# Nanobody mutations against a putative zinc-finger

The target is a putative zinc-finger from Betaproteobacteria: MMNCKQATRMVSAGLDRKLALSERLALRVHLFLCERCSNFARQSRFLRQAAQAAARRDKSDAER

The starting nanobody, numbered sequentially rather than by an antibody scheme: QLQLVESGGGLVQAGGSMRLSCAASGTIANYGMGWHRQAPGKQRELVARIAAGLTVYDDSVKGRFTISRDNTKNTVYLQMNSLKVEDTAVYYCAALDLVGPGWDDLPPYWGQGTQVTVSS

Backbone model:
């Protein structure tokens, strides 16, 4: 069973690389059962998406 | 798409017991399963979840409610004992695909709900 420390590390890794099936299954089971780690994953993804949206706006502002 | 149908709700006196069932339209072996509830004027809240042989419960129901599953019947159960007026709500079955692509928060499949009313 993946613990919360392992889960938060796996969430961070999943933002940067594609997780293997065994990694995804273990993480998804943990996130389904652990509200704290699920909230961490949601917040981390939200922050990544916000940064990506900001980068797109900067590129758009540079175009004429 | 996986369809979920809850049953077993109704009216019960405080201190009583009730068993809810959730029948799925297909195999649930690869799903995490759960029960949620929503009382009038409140947000939907977690009651219980089961995945990979492990269970979690909201503190308000620990020791009184038991989630279980029968994968051969594609059915999930919620045994509710020592019922309180506060347990009055619409109870929803939920299923989350554990083996699909991605690992992030996927939207679950939801049933239509079954009303549980606990009278004093």
């Amino acid at each position: 069973m993946m613990n919360c420390k392992q889960a938060t590390r796996m969430v961070s890794a999943g933002l940067d690389r594609k997780l293997a099936l065994s990694e995804r299954l273990a993480l998804r089971v943990h996130l389904f059962l652990c509200e704290r780690c699920s909230n961490f994953a949601r917040q981390s993804r939200f922050l990544r998406q916000a940064a990506q949206a900001a980068a797109r706006r900067d590129k758009s502002d540079a175009e004429r | 798409q996986l369809q979920l149908v809850e049953s077993g709700g109704g009216l019960v006196q405080a201190g009583g017991s009730m068993r809810l069932s959730c029948a799925a339209s297909g195999t649930i072996a690869n799903y995490g399963m759960g029960w949620h509830r929503q009382a009038p004027g409140k947000q939907r809240e977690l009651v219980a979840r089961i995945a990979a042989g492990l269970t979690v419960y909201d503190d308000s129901v620990k020791g009184r409610f038991t989630i279980s599953r029968d994968n051969t019947k594609n059915t999930v159960y919620l045994q509710m004992n020592s019922l309180k007026v506060e347990d009055t709500a619409v109870y929803y079955c939920a299923a989350l695909d554990l083996v699909g692509p991605g690992w992030d928060d996927l939207p679950p499949y939801w049933g239509q709900g079954t009303q549980v009313t606990v009278s004093s």

All structures and outcomes here are computed predictions, plausible but unconfirmed by measurement.

## Step 1: G32S

The starting design is the first template. What happens when its Gly32, in CDR1, becomes serine?

Result: G32S is predicted to impair binding severely and is dropped. Gly32 only grazes target Phe32, yet with serine the binder cannot be placed reliably on the target. The site may lack room for a side chain, or need a backbone shape that favors glycine.

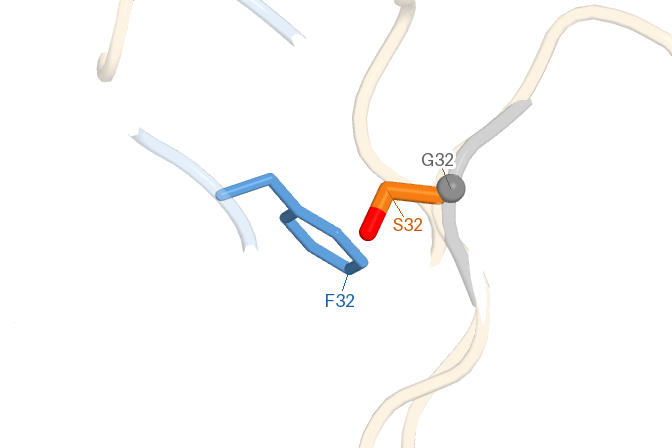
G32S near target Phe32, with the variant laid onto the earlier pose, the old residue in gray, the new in orange and the target in blue. These views use one predicted model apiece and draw its polar contacts as dashes; the text counts only contacts that most of the models share.

## Step 2: A51V

How does the binder fare with valine for Ala51 in CDR2?

Result: A51V scores far below the template, which stays. Alanine's methyl group rests against target Phe32 and Leu33, whereas the valine variant has no dependable binding position. A branched side chain probably crowds this close fit.

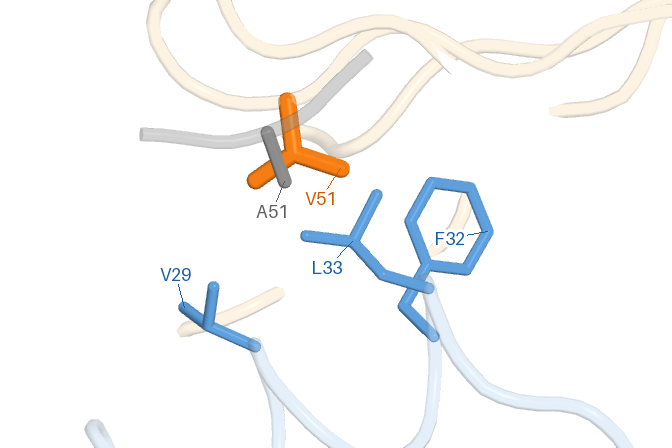
A51V with target Val29, Phe32 and Leu33.

## Step 3: L98T

What follows from replacing Leu98 in CDR3 with threonine?

Result: The L98T variant is expected to be a much weaker binder and is set aside. Leucine lies against target Arg28 and Val29, and after the mutation the arrangement of the complex is uncertain. Shorter, more polar threonine probably covers this surface poorly.

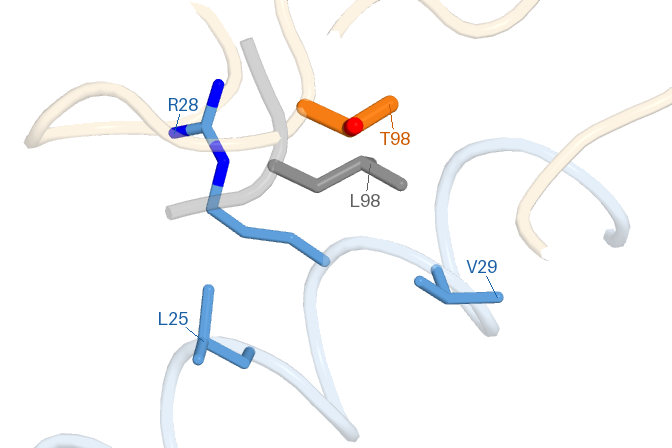
L98T with target Leu25, Arg28 and Val29.

## Step 4: G102E/D104Y

In CDR3, Gly102 becomes glutamate and Asp104 becomes tyrosine. What is their joint effect?

Result: G102E/D104Y is predicted to improve binding and becomes the template. Glu102 keeps glycine's backbone hydrogen bond to target Arg28. Tyr104 gives up aspartate's salt bridge with target Arg45 but still lies against that residue, as aromatic rings often do with arginine.

Nearby, the backbones of binder Gly100 and Pro101 release target Arg28, with Pro101 bonding to target Arg24 instead, and binder Asp105 gains a hydrogen bond to target Ser38. The loop seems to settle differently, and neither mutation can be credited alone.

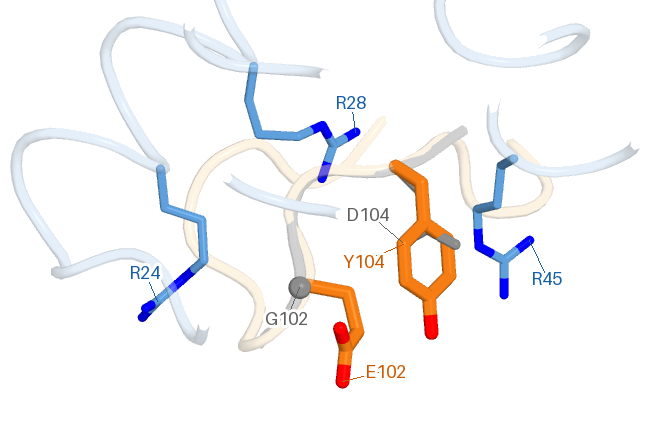
G102E/D104Y with target Arg24, Arg28 and Arg45.

## Step 5: W103F

What does exchanging Trp103 in CDR3 for phenylalanine do?

Result: W103F scores below the template, so tryptophan stays. Trp103 spans target Val11, Gly14, Leu15, Leu19 and Leu27 and hydrogen-bonds to the Gly14 backbone, while its own backbone bonds to target Arg28. Phenylalanine sits against target Arg28 and Leu31 instead, and the loop loses its backbone bonds to target Arg24. The smaller ring, which lacks a hydrogen-bond donor, seems unable to hold the same hydrophobic patch.

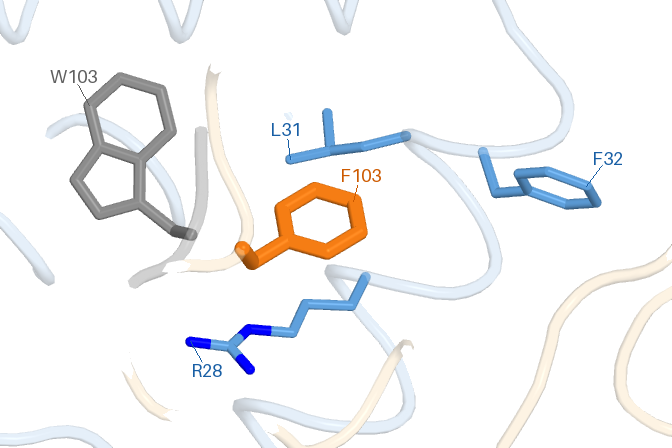
W103F with target Arg28, Leu31 and Phe32, the old binder laid onto the new pose.

## Step 6: P108L

How does leucine compare with proline at CDR3 position 108?

Result: With P108L the design is expected to be a stronger binder, and it becomes the template. Proline has no lasting contact with the target, while leucine reaches target Phe32, plausibly burying more of its ring. The backbones of binder Leu98 and Asp105 also gain hydrogen bonds to target Arg28, although Asp105 loses its links to target Ser38 and Arg42.

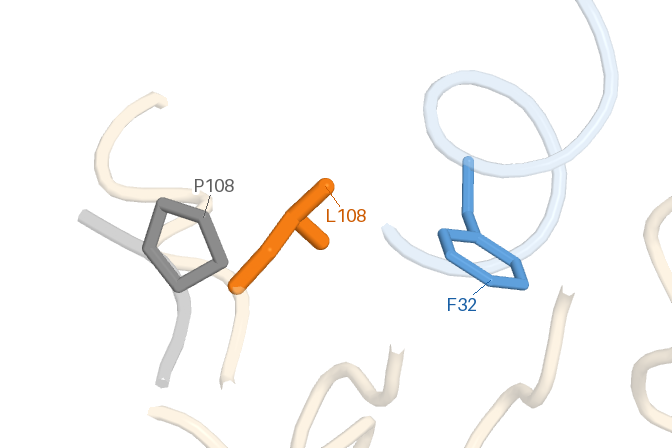
P108L with target Phe32.

## Step 7: M33V/L108H

What happens when Met33 in CDR1 becomes valine and Leu108 in CDR3 becomes histidine?

Result: M33V/L108H scores far below the template and is discarded. Valine, like methionine, only brushes target Phe32, but the more polar histidine loses leucine's contact with that ring. Binder Leu106 also leaves target Leu31. The lost hydrophobic contacts probably contribute, though valine could also disturb the nanobody's own packing.

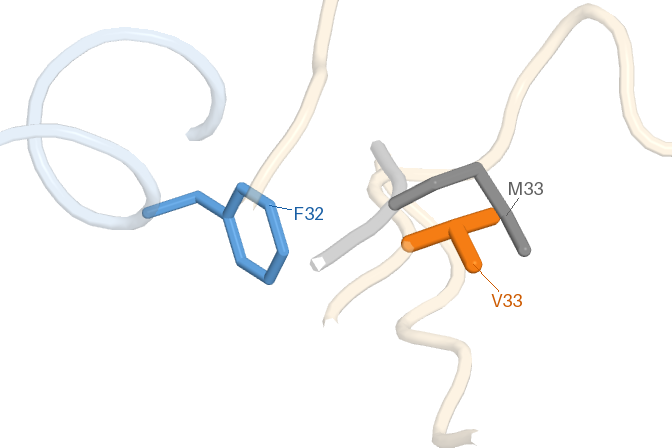
M33V with target Phe32.

## Step 8: L98Y/P101E

Within CDR3, what comes of tyrosine for Leu98 together with glutamate for Pro101?

Result: L98Y/P101E is predicted to impair binding greatly, and neither mutation is kept. In the template, Leu98 touches target Val29, and the backbones of Leu98 and Pro101 bond to target Arg28 and Arg24, respectively. The variant finds no convincing fit. Tyrosine may be too bulky, or the loop may need proline's rigidity, but the pair cannot separate these causes.

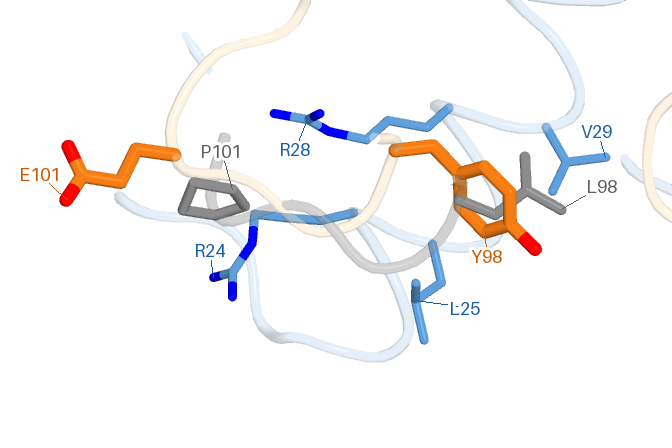
L98Y/P101E with target Arg24, Leu25, Arg28 and Val29.

## Step 9: G100L

How does the design respond when Gly100 in CDR3 becomes leucine?

Result: The G100L variant is expected to be a weaker binder, so glycine remains. Its backbone hydrogen bond to target Arg24 gives way to glancing contact between leucine and target Arg24 and Arg28. Binder Trp103 also loses contact with target Arg45, and binder Leu106 with target Arg28. A bulky side chain may keep this part of the loop from bonding.

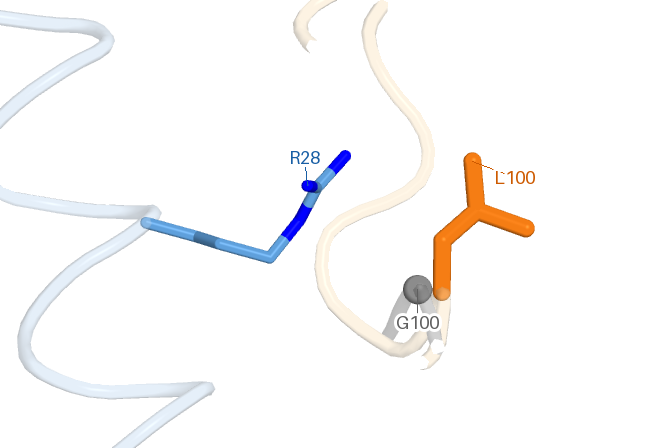
G100L with target Arg28.

## Step 10: G32L/Y104D

What if Gly32 in CDR1 becomes leucine while Tyr104 in CDR3 returns to aspartate?

Result: G32L/Y104D scores far below the template and is dropped. The template has Gly32 just reaching target Phe32 and Tyr104 against target Arg45, but the variant's contacts cannot be assigned reliably. Leucine is the likelier cause, since the starting design accommodates Asp104 and even serine at binder position 32 is costly.

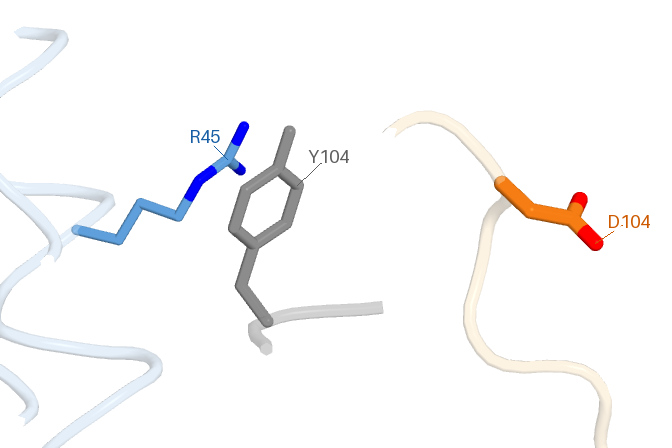
Y104D with target Arg45, the variant laid onto the earlier pose.

## Step 11: P107N

What is the effect of asparagine in place of Pro107 in CDR3?

Result: P107N is predicted to improve binding and joins the template. Neither residue touches the target consistently, so direct contacts do not explain the gain. The backbone of binder Trp103 gains a hydrogen bond to target Arg28, perhaps because the loop is freer without proline. The Trp103 and Leu106 contacts lost in step 9 disappear here too, suggesting that they are dispensable.

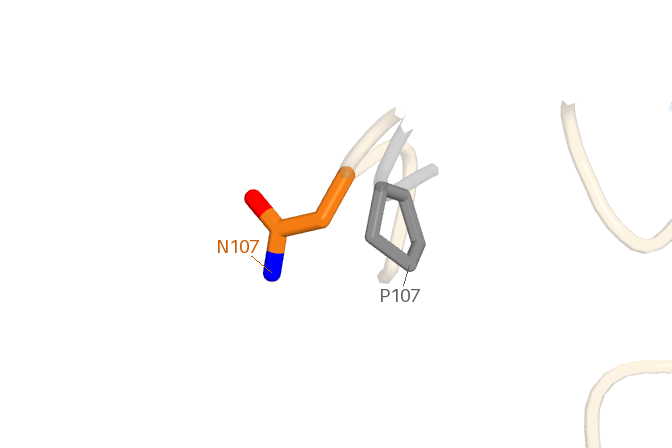
P107N, with no target residue close enough to be drawn.

## Step 12: R49W

How does the binder do with tryptophan for Arg49 in CDR2?

Result: A much weaker binder is expected from R49W, and the template stands. Arginine lies against target Phe32 and hydrogen-bonds to its backbone, whereas the tryptophan variant has no well-defined placement. A broad, rigid ring probably cannot match the reach of arginine's flexible chain and polar tip.

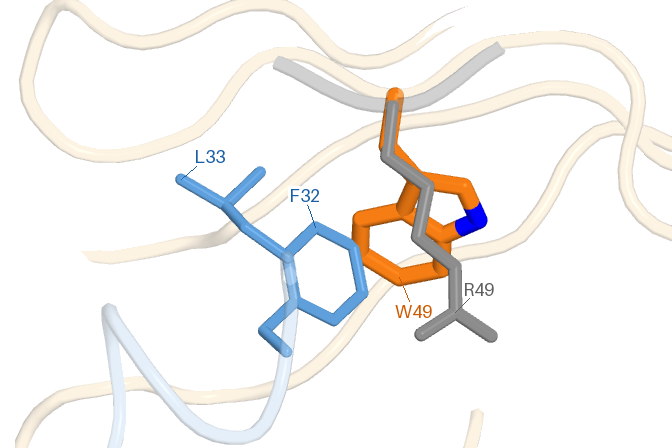
R49W with target Phe32 and Leu33, the variant laid onto the earlier pose.

## Step 13: V56L

What does lengthening Val56 in CDR2 to leucine do?

Result: V56L scores about level with the template and is not adopted. Both side chains rest on target Leu33, so this hydrophobic contact appears to accept a little more bulk without benefiting from it.

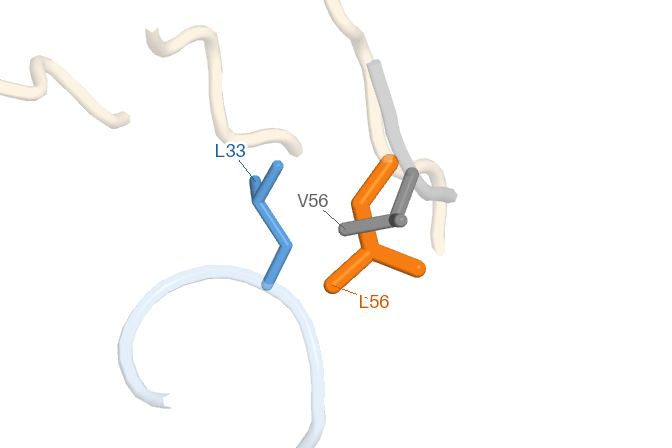
V56L with target Leu33.

## Step 14: G100S

How does serine fare in place of Gly100 in CDR3?

Result: G100S is predicted to leave binding about the same, and the template keeps glycine. Serine preserves the backbone hydrogen bond to target Arg24, which binder Trp103 now touches as well. Set beside G100L, this suggests that the position accepts a small residue that leaves the bond intact.

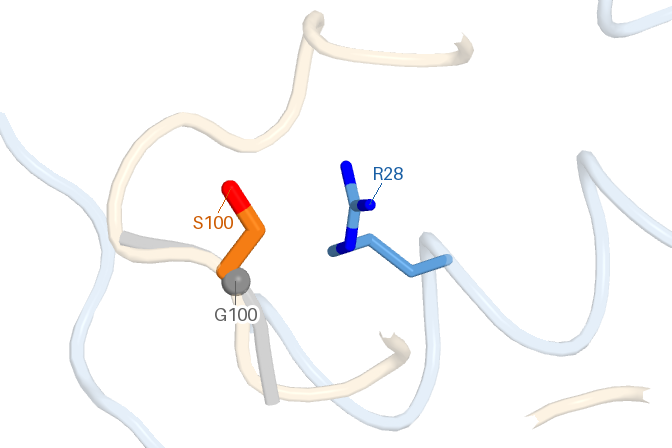
G100S with target Arg28.

## Step 15: R49P/L106W

Arg49 in CDR2 becomes proline, and Leu106 in CDR3 becomes tryptophan. How does the pair compare with the template?

Result: R49P/L106W scores far below it and is set aside. Proline touches target Phe32 and Leu33 but cannot supply arginine's hydrogen bond. Tryptophan keeps leucine's contact with target Leu31 and extends to target Ala41 and Arg42. The missing bond or backbone strain from proline may outweigh that wider contact, though tryptophan could carry its own cost.

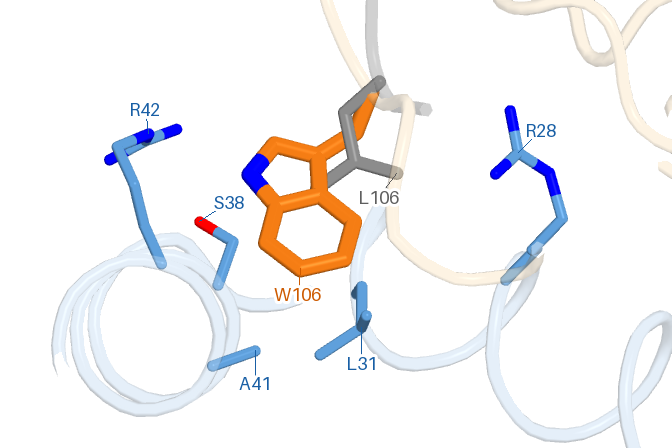
L106W with target Arg28, Leu31, Ser38, Ala41 and Arg42.

## Step 16: L98E

What happens with glutamate for Leu98 in CDR3?

Result: L98E is predicted to impair binding sharply, so leucine stays. Leu98 fits against target Arg28 and Val29 and bonds to Arg28 through its backbone. Although glutamate could in principle pair with that arginine, no reliable complex emerges. Together with the threonine and tyrosine variants, this suggests a need for leucine's size and nonpolar character.

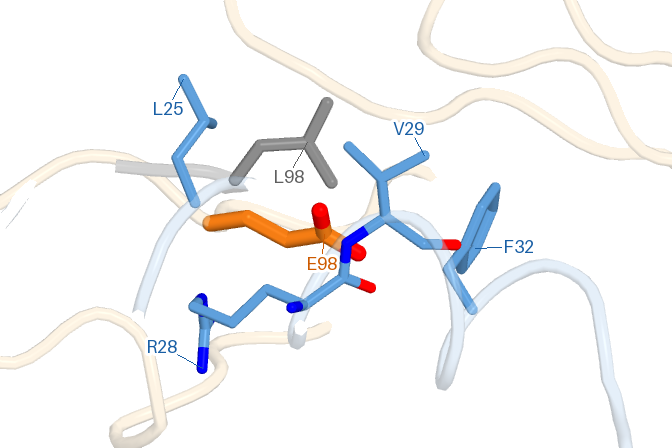
L98E with target Leu25, Arg28, Val29 and Phe32, the variant laid onto the earlier pose.

## Step 17: D105E

What follows when Asp105 in CDR3 is lengthened to glutamate?

Result: The D105E variant is expected to bind about as well as the template, which is retained. Either residue bonds to target Arg28 through its backbone, which may explain why length matters little. Binder Val99 gains contact with target Leu25, while binder Trp103 trades its bond to target Arg28 for contact with target Arg45.

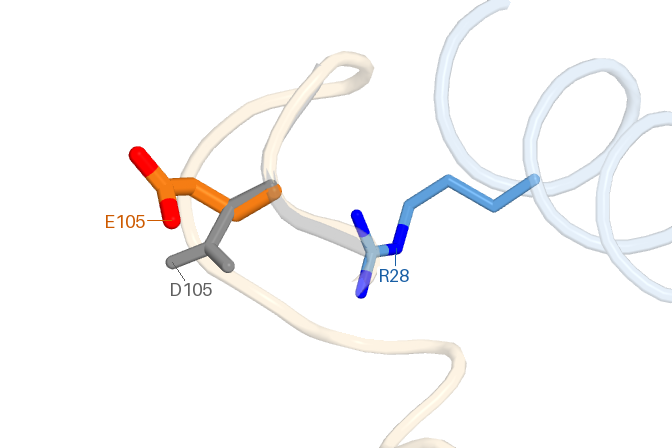
D105E with target Arg28.

## Step 18: G32S

How does serine for Gly32 in CDR1 fare on the current template, with its altered CDR3?

Result: G32S again scores far below the template and is dropped. Glycine's light touch on target Phe32 gives way to an uncertain complex, as in step 1. The preference for glycine appears to persist through the CDR3 mutations.

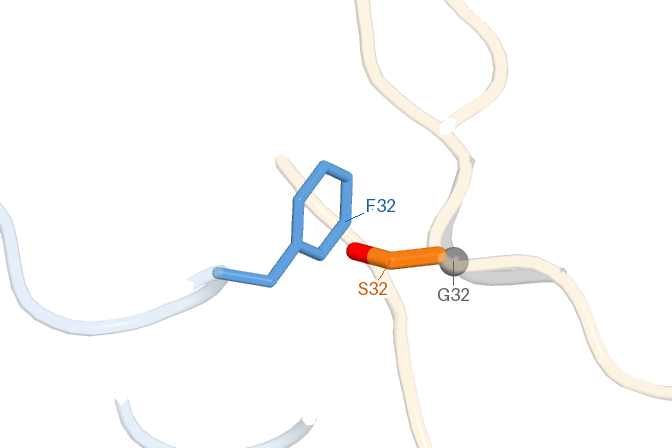
G32S with target Phe32, the variant laid onto the earlier pose.

## Step 19: R49F

What does phenylalanine do in place of Arg49 in CDR2?

Result: R49F is predicted to impair binding heavily and is not kept. The ring meets target Val29, Phe32 and Leu33, but the hydrogen bond to the Phe32 backbone is gone, and binder Ala51 and Ala52 lose their hold on this patch. All the variants at position 49 are consistent with a need for arginine's slender shape and hydrogen bond.

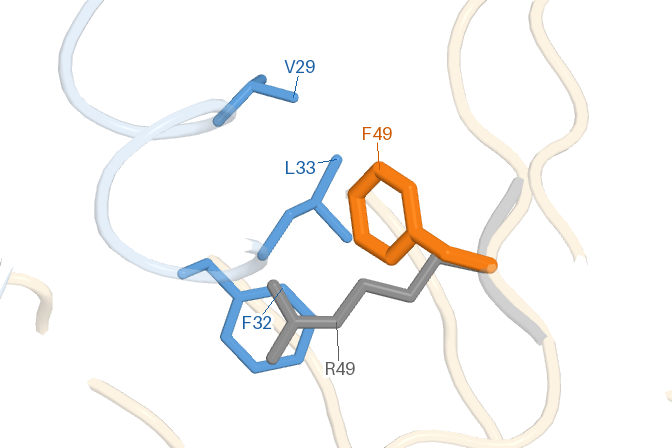
R49F with target Val29, Phe32 and Leu33, the old binder laid onto the new pose.

## The final design: G102E/D104Y/P107N/P108L

The best design overall is the template from step 11. It is expected to be a much stronger binder than the start, and its interface is modelled with confidence.

Its sequence: QLQLVESGGGLVQAGGSMRLSCAASGTIANYGMGWHRQAPGKQRELVARIAAGLTVYDDSVKGRFTISRDNTKNTVYLQMNSLKVEDTAVYYCAALDLVGPEWYDLNLYWGQGTQVTVSS

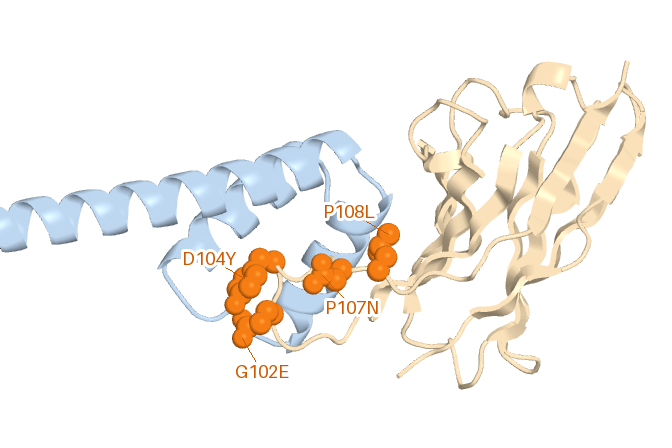
The whole final complex, with the target in pale blue, the binder in pale orange and the side chains that differ from the start as orange spheres.

## What this target wants from a binder

The predictions favor a close hydrophobic fit around target Val29, Phe32 and Leu33. Binder Ala51, Ala52, Leu54, Val56, Leu96, Leu98 and Leu108 supply it, while Arg49 adds a hydrogen bond to the target backbone. On the patch around target Val11, Leu15, Leu19 and Leu27, they favor tryptophan at binder position 103, which also bonds to the backbone of target Gly14.

Target Arg24 and Arg28 are held mainly by the CDR3 backbone, so loop shape probably matters as well. The favored loop has asparagine rather than proline at 107, and Glu102 together with Tyr104, the latter against target Arg45. Leucine at binder position 56, serine at 100 and glutamate at 105 are each tolerated without clear gain.

In the binder, the predictions argue against adding a side chain at 32, adding bulk at 51 or 100, making 98 polar or charged, shrinking the ring at 103 and replacing Arg49. Extra hydrophobic contact appears to help where there is room for it, as at 108, but not where it displaces a hydrogen bond or a close fit.